Scientist: The target is a HalOD1 output domain-containing protein from Haloarcula, possibly just one domain of it: MALDPWAPPSQTTVPASVRIIEAVAELEGVDPLALEPGLDEVIDTDALDYLLRHDGAPFTLEFSYGTHHVLLTETAIHIDGRTTLYHD
The starting design is a 94-residue minibinder: SGPNQTKEEIEAILDEIFDIVVGAEPGAPPDDRRVLRWMKKLLQILFRMSEGMTADEFRRALIELLRKFAEMVAERPGLSGLQPILDEFERELA
Where do they meet?

Colleague: The binder's first helix lies along a proline-rich target loop, W6 to S10. Its second helix covers the target's hydrophobic V18, I21, P32 and L33, beside an acidic patch of D40, D44, D46 and D49. Every structure and binding effect described here is a computed prediction, not a measurement.

Scientist: What does the mutation L46I do, in the binder's second helix?

Colleague: It underperforms in silico. Isoleucine packs against target L33, which leucine only grazes, but binder D15 loses its hydrogen bond to the target's S10 backbone, and binder R34 leaves target D40 and E41. Those losses may outweigh the gain.

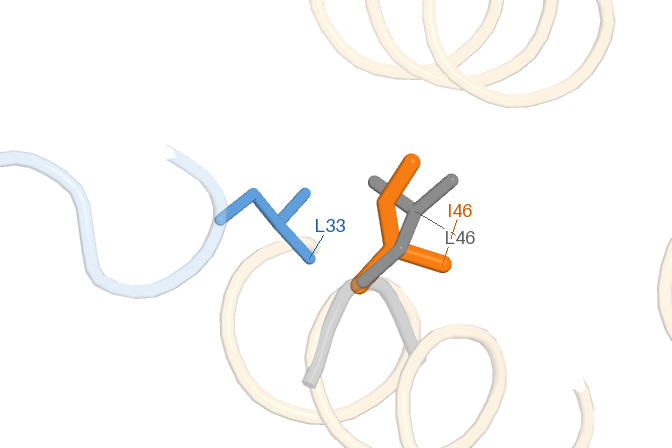
L46I beside target L33, with the old side chain gray, the new one orange and target residues blue. The close-ups each come from a single predicted structure, whose polar contacts are dashed; a bond that most other predictions lack is treated as absent in the text.

Scientist: And L42A, a turn earlier?

Colleague: Predicted binding is much weaker, with no reliable placement of the binder. L42 rests against target L33, and alanine is probably too short to fill that space.

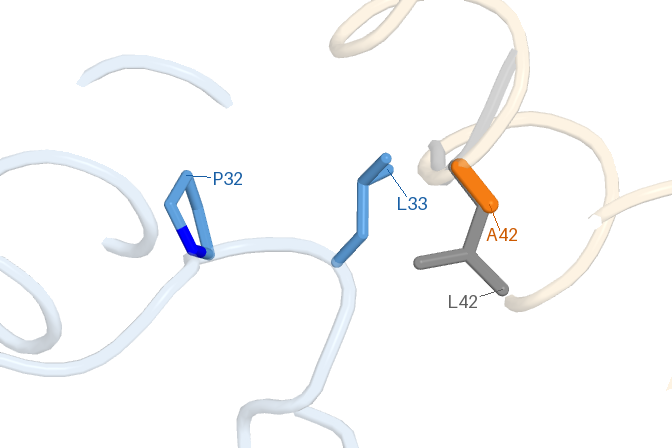
L42A near target P32 and L33, overlaid on the parent's position.

Scientist: What about F18L, in the first helix?

Colleague: Predicted binding is reduced. The phenylalanine lies along target W6 through P9, while leucine makes no lasting contact. Aromatic faces stack well on prolines, which may be what is missing.

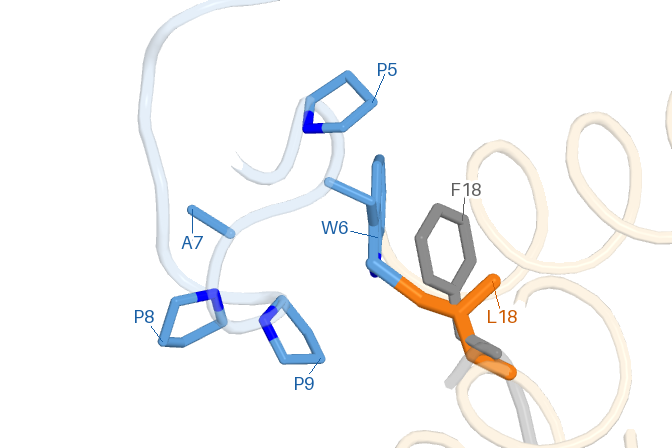
F18L beside the target loop from P5 to P9.

Scientist: How does L42Y fare?

Colleague: This candidate underperforms in silico. Tyrosine still touches target L33, but binder W38 loses target I21, and binder R34 loses target D40 and E41. The larger ring may unsettle the helix's fit.

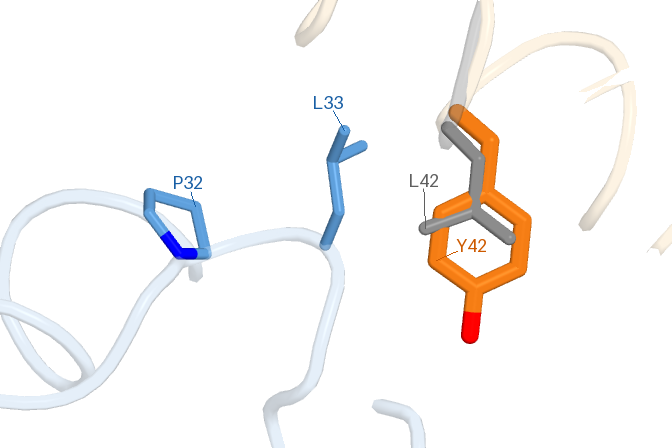
L42Y near target P32 and L33.

Scientist: And L46Q?

Colleague: It outperforms in silico and becomes the parent sequence, meaning the best so far, on which further mutations are made. Glutamine only brushes target L33, as leucine does, and binder K41 loses its salt bridge to target D46, so the contacts don't explain the gain.

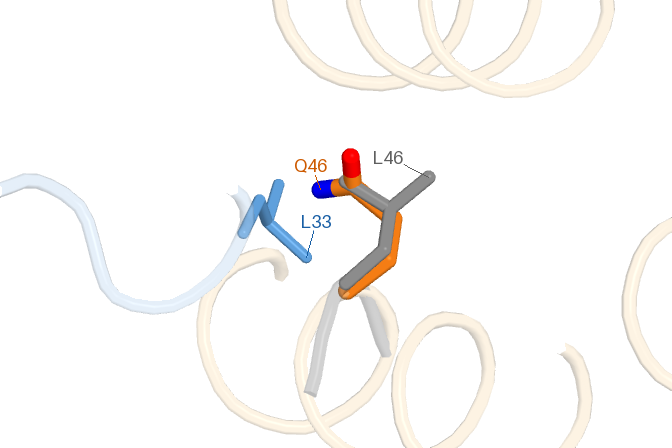
L46Q beside target L33.

Scientist: What happens with F18I?

Colleague: It is predicted to be severely damaging, and no convincing complex emerges. In this parent, F18 sits on target P8 and P9. Like leucine, isoleucine lacks a flat ring, suggesting that greasiness alone isn't enough.

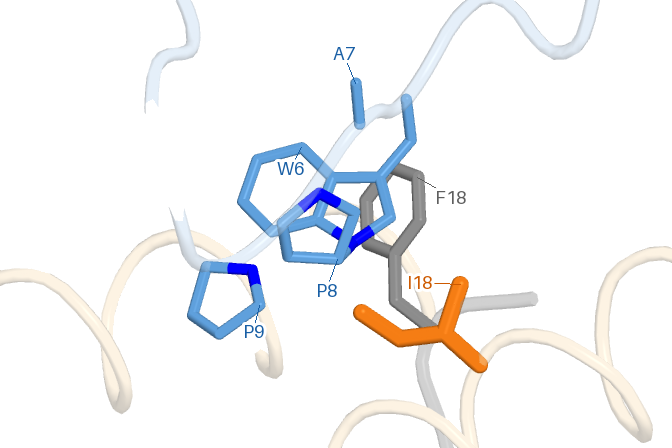
F18I beside target W6, A7, P8 and P9.

Scientist: What about F18Y, R34Y, R37H and K68Y together?

Colleague: Predicted binding is greatly reduced, and the binder's placement is uncertain. In the parent, F18 covers the target prolines, R34 touches target D40 and E41, R37 forms salt bridges with target D40 and D44, and third-helix K68 skims target L33. Removing positive charge near acids could hurt, but no single mutation can be blamed.

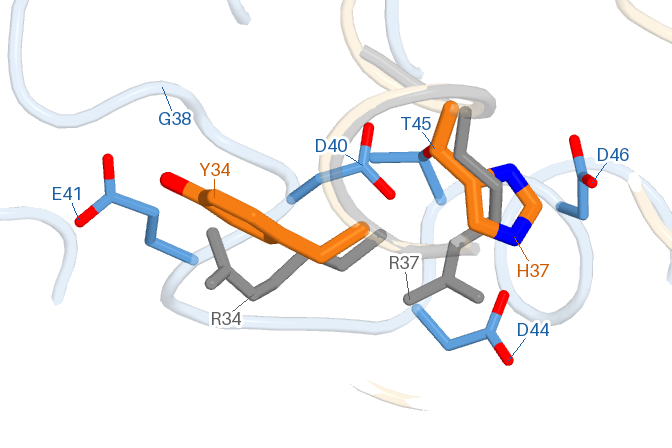
R34Y and R37H near target D40, E41, D44 and D46, overlaid on the parent's position.

Scientist: And W38M, in the second helix?

Colleague: It underperforms in silico by a wide margin. Tryptophan spans target I21, G38, L39 and D40, whereas methionine keeps only G38 and D40. A slim chain apparently cannot replace the broad ring on the hydrophobic part of that surface.

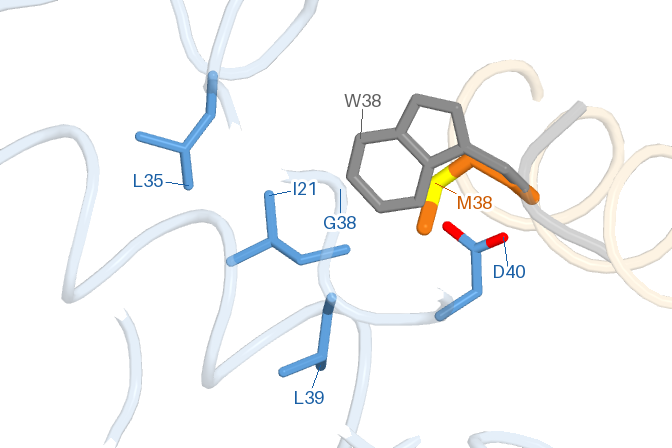
W38M among target I21, L35, G38, L39 and D40.

Scientist: What does Q44F do?

Colleague: Predicted binding is weaker. Glutamine touches target P9, P15 and V18, and phenylalanine adds W6 and T12. Meanwhile, binder R37 and K41 gain salt bridges to target D46, but R37 loses its bridge to target D40. More contact does not guarantee a better prediction.

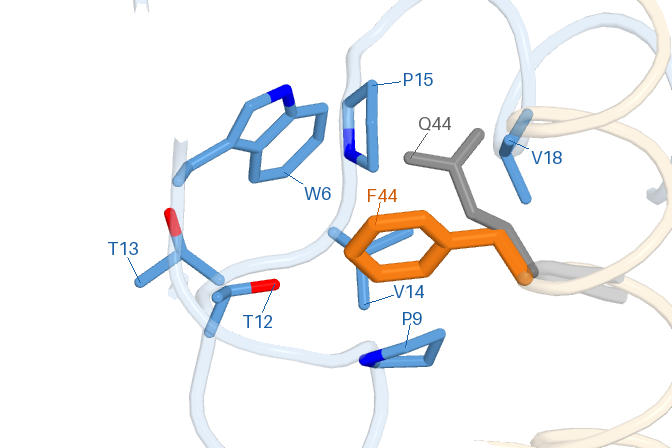
Q44F among target W6, P9, T12, P15 and V18.

Scientist: How about L42F?

Colleague: The mutation is predicted to be highly damaging, leaving no dependable binding arrangement. With alanine and both aromatics falling short, the spot against target L33 seems to need leucine's size and shape. Why phenylalanine suffers more than tyrosine is unclear, and their parents differ.

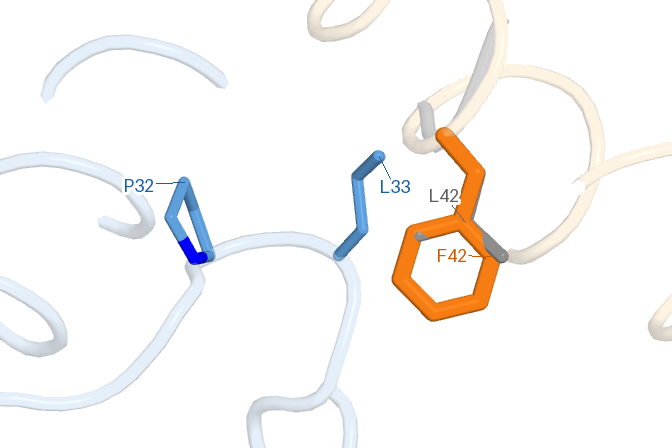
L42F near target P32 and L33, overlaid on the parent's position.

Scientist: And Q44Y?

Colleague: Predicted binding is essentially unchanged, so the parent sequence stays. Tyrosine keeps target P15 and V18 and trades P9 for V14, while binder R37 loses its salt bridge to target D44. A ring can evidently fit here, though neither aromatic improves on glutamine.

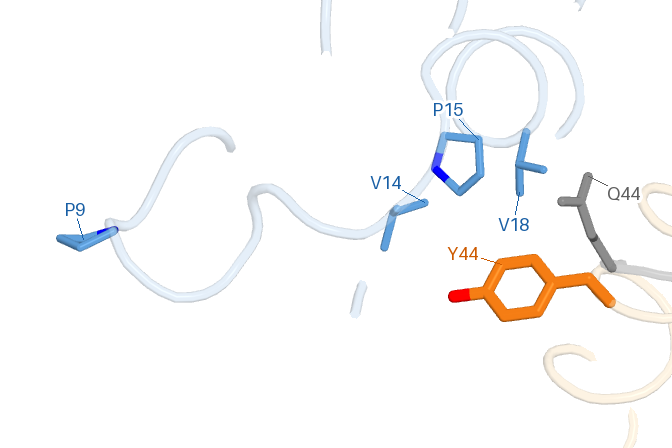
Q44Y among target P9, V14, P15 and V18.

Scientist: What comes of K40L?

Colleague: Predicted binding is reduced. Lysine's salt bridge with target D46 gives way to leucine packing on target W6. Binder R37 and K41 pick up D46, but R37 lets go of target D40. The charge seems more useful here than the hydrophobic contact.

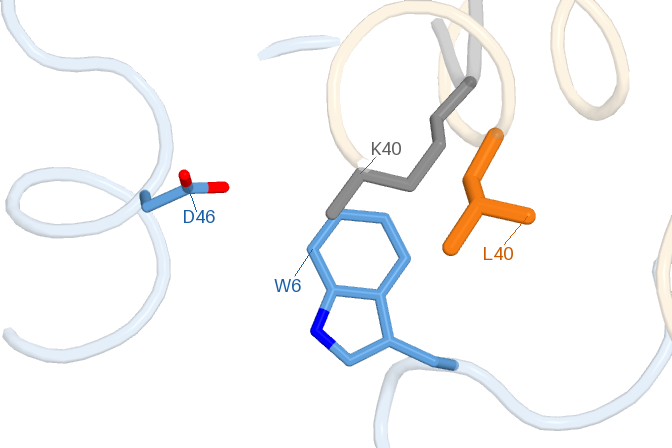
K40L with target W6 and D46.

Scientist: And E25Q, in the first helix?

Colleague: It is predicted to be advantageous, and this candidate becomes the parent sequence. Glutamate puts a negative charge close to target D46, whereas the similarly sized, neutral glutamine hydrogen-bonds to it. That likely turns repulsion into attraction.

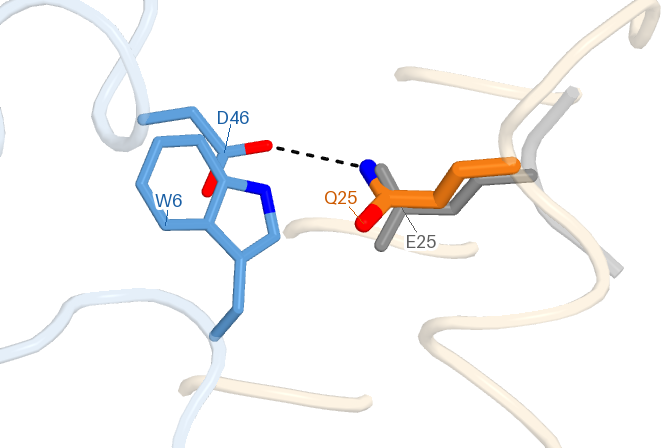
E25Q with target W6 and D46.

Scientist: What about E11I, K41R, Q46L and M49K together?

Colleague: Predicted binding is stronger, and all four carry forward in the new parent sequence. R41 keeps lysine's contacts with target S17, I21 and D49, adding a hydrogen bond to T45 and a salt bridge to D46. K49 touches target L33, as methionine does, and also pairs with target D31. The restored L46 packs against target L33, which glutamine only grazes. I11 brushes target S10, where glutamate has no stable contact. The new charge pairs plausibly help, but the credit can't be divided.

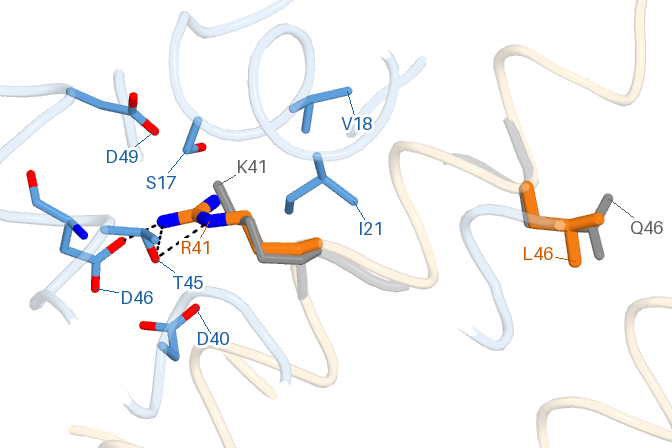
K41R and Q46L, shown with target S17, I21, T45, D46 and D49.

Scientist: How does R41E do?

Colleague: It underperforms in silico. Glutamate retains contact with target I21 and T45, but loses the hydrogen bond to S17 and the salt bridges to D46 and D49. It also sits near target D40, so the acidic patch probably repels it.

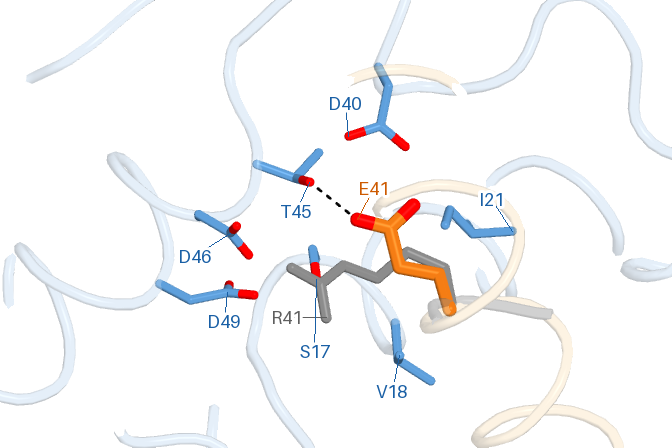
R41E among target S17, I21, D40, T45, D46 and D49.

Scientist: And D19I, in the first helix?

Colleague: It is predicted to be tolerated, with about the same result as the parent sequence, which is kept. Aspartate lightly touches target W6 and P8, while isoleucine settles against P8. This peripheral contact seems to matter little.

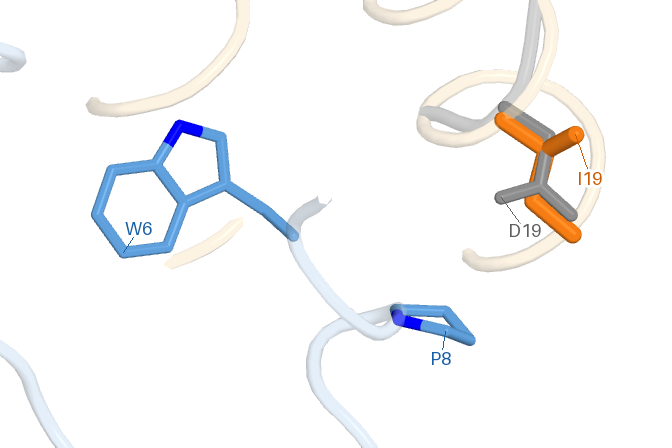
D19I beside target W6 and P8.

Scientist: What about R41A?

Colleague: Predicted binding is weaker. Alanine only skims target V18 and I21, giving up arginine's hydrogen bonds and salt bridges. Since a neutral residue also falls short, arginine seems to contribute beyond simply avoiding repulsion.

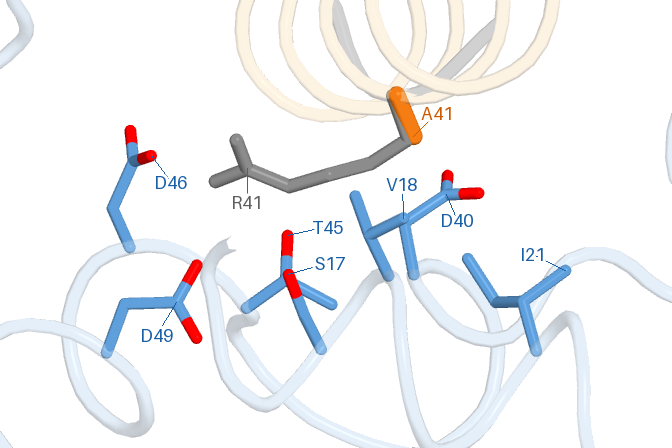
R41A among target S17, V18, I21, T45, D46 and D49.

Scientist: And R37H by itself?

Colleague: It is predicted to be damaging. Histidine hydrogen-bonds to target D40 and D46, but arginine's salt bridges to D40 and D44 disappear, as does binder Q25's hydrogen bond to target D46. A shorter, mostly neutral side chain probably serves these acids less well.

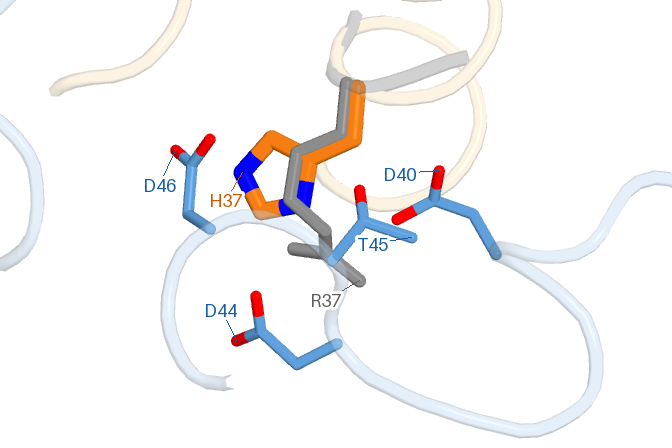
R37H among target D40, D44, T45 and D46.

Scientist: Which design is best overall?

Colleague: The one carrying E11I, E25Q, K41R and M49K, with position 46 back at leucine. It far outperforms the starting design in silico, and its interface is predicted with confidence.
Its sequence is: SGPNQTKEEIIAILDEIFDIVVGAQPGAPPDDRRVLRWMKRLLQILFRKSEGMTADEFRRALIELLRKFAEMVAERPGLSGLQPILDEFERELA

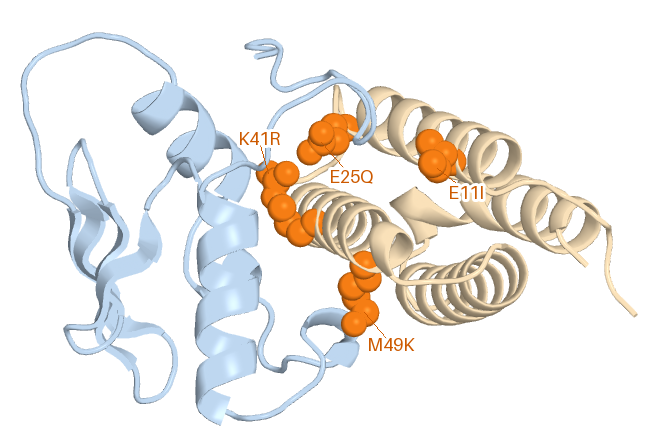
The whole final complex, with the target pale blue, the binder pale orange and side chains that differ from the start as orange spheres.

Scientist: So what does this target want from a binder?

Colleague: The predictions favor well-fitted hydrophobic side chains bordered by positive charge. Binder F18 supplies a ring for the target's proline loop, W38 a broad surface for target I21 and L39, and L42 a medium-sized aliphatic chain for target L33. Binder D15, I45, F47 and R48 also line the interface, though no candidate tests them.

At the target's acidic patch, they favor arginine at binder positions 37 and 41, lysine at 40 and neutral glutamine at 25. Binder K49 pairs with target D31, but its own contribution is unproven. Binder positions 19 and 44 allow some change without gain, and the preference at 46 is unsettled.

They argue against acids facing the acidic patch, removing the positive charges there, swapping F18 or W38 for non-aromatic chains, shrinking or enlarging L42, and adding hydrophobic contact at the cost of a charge pair.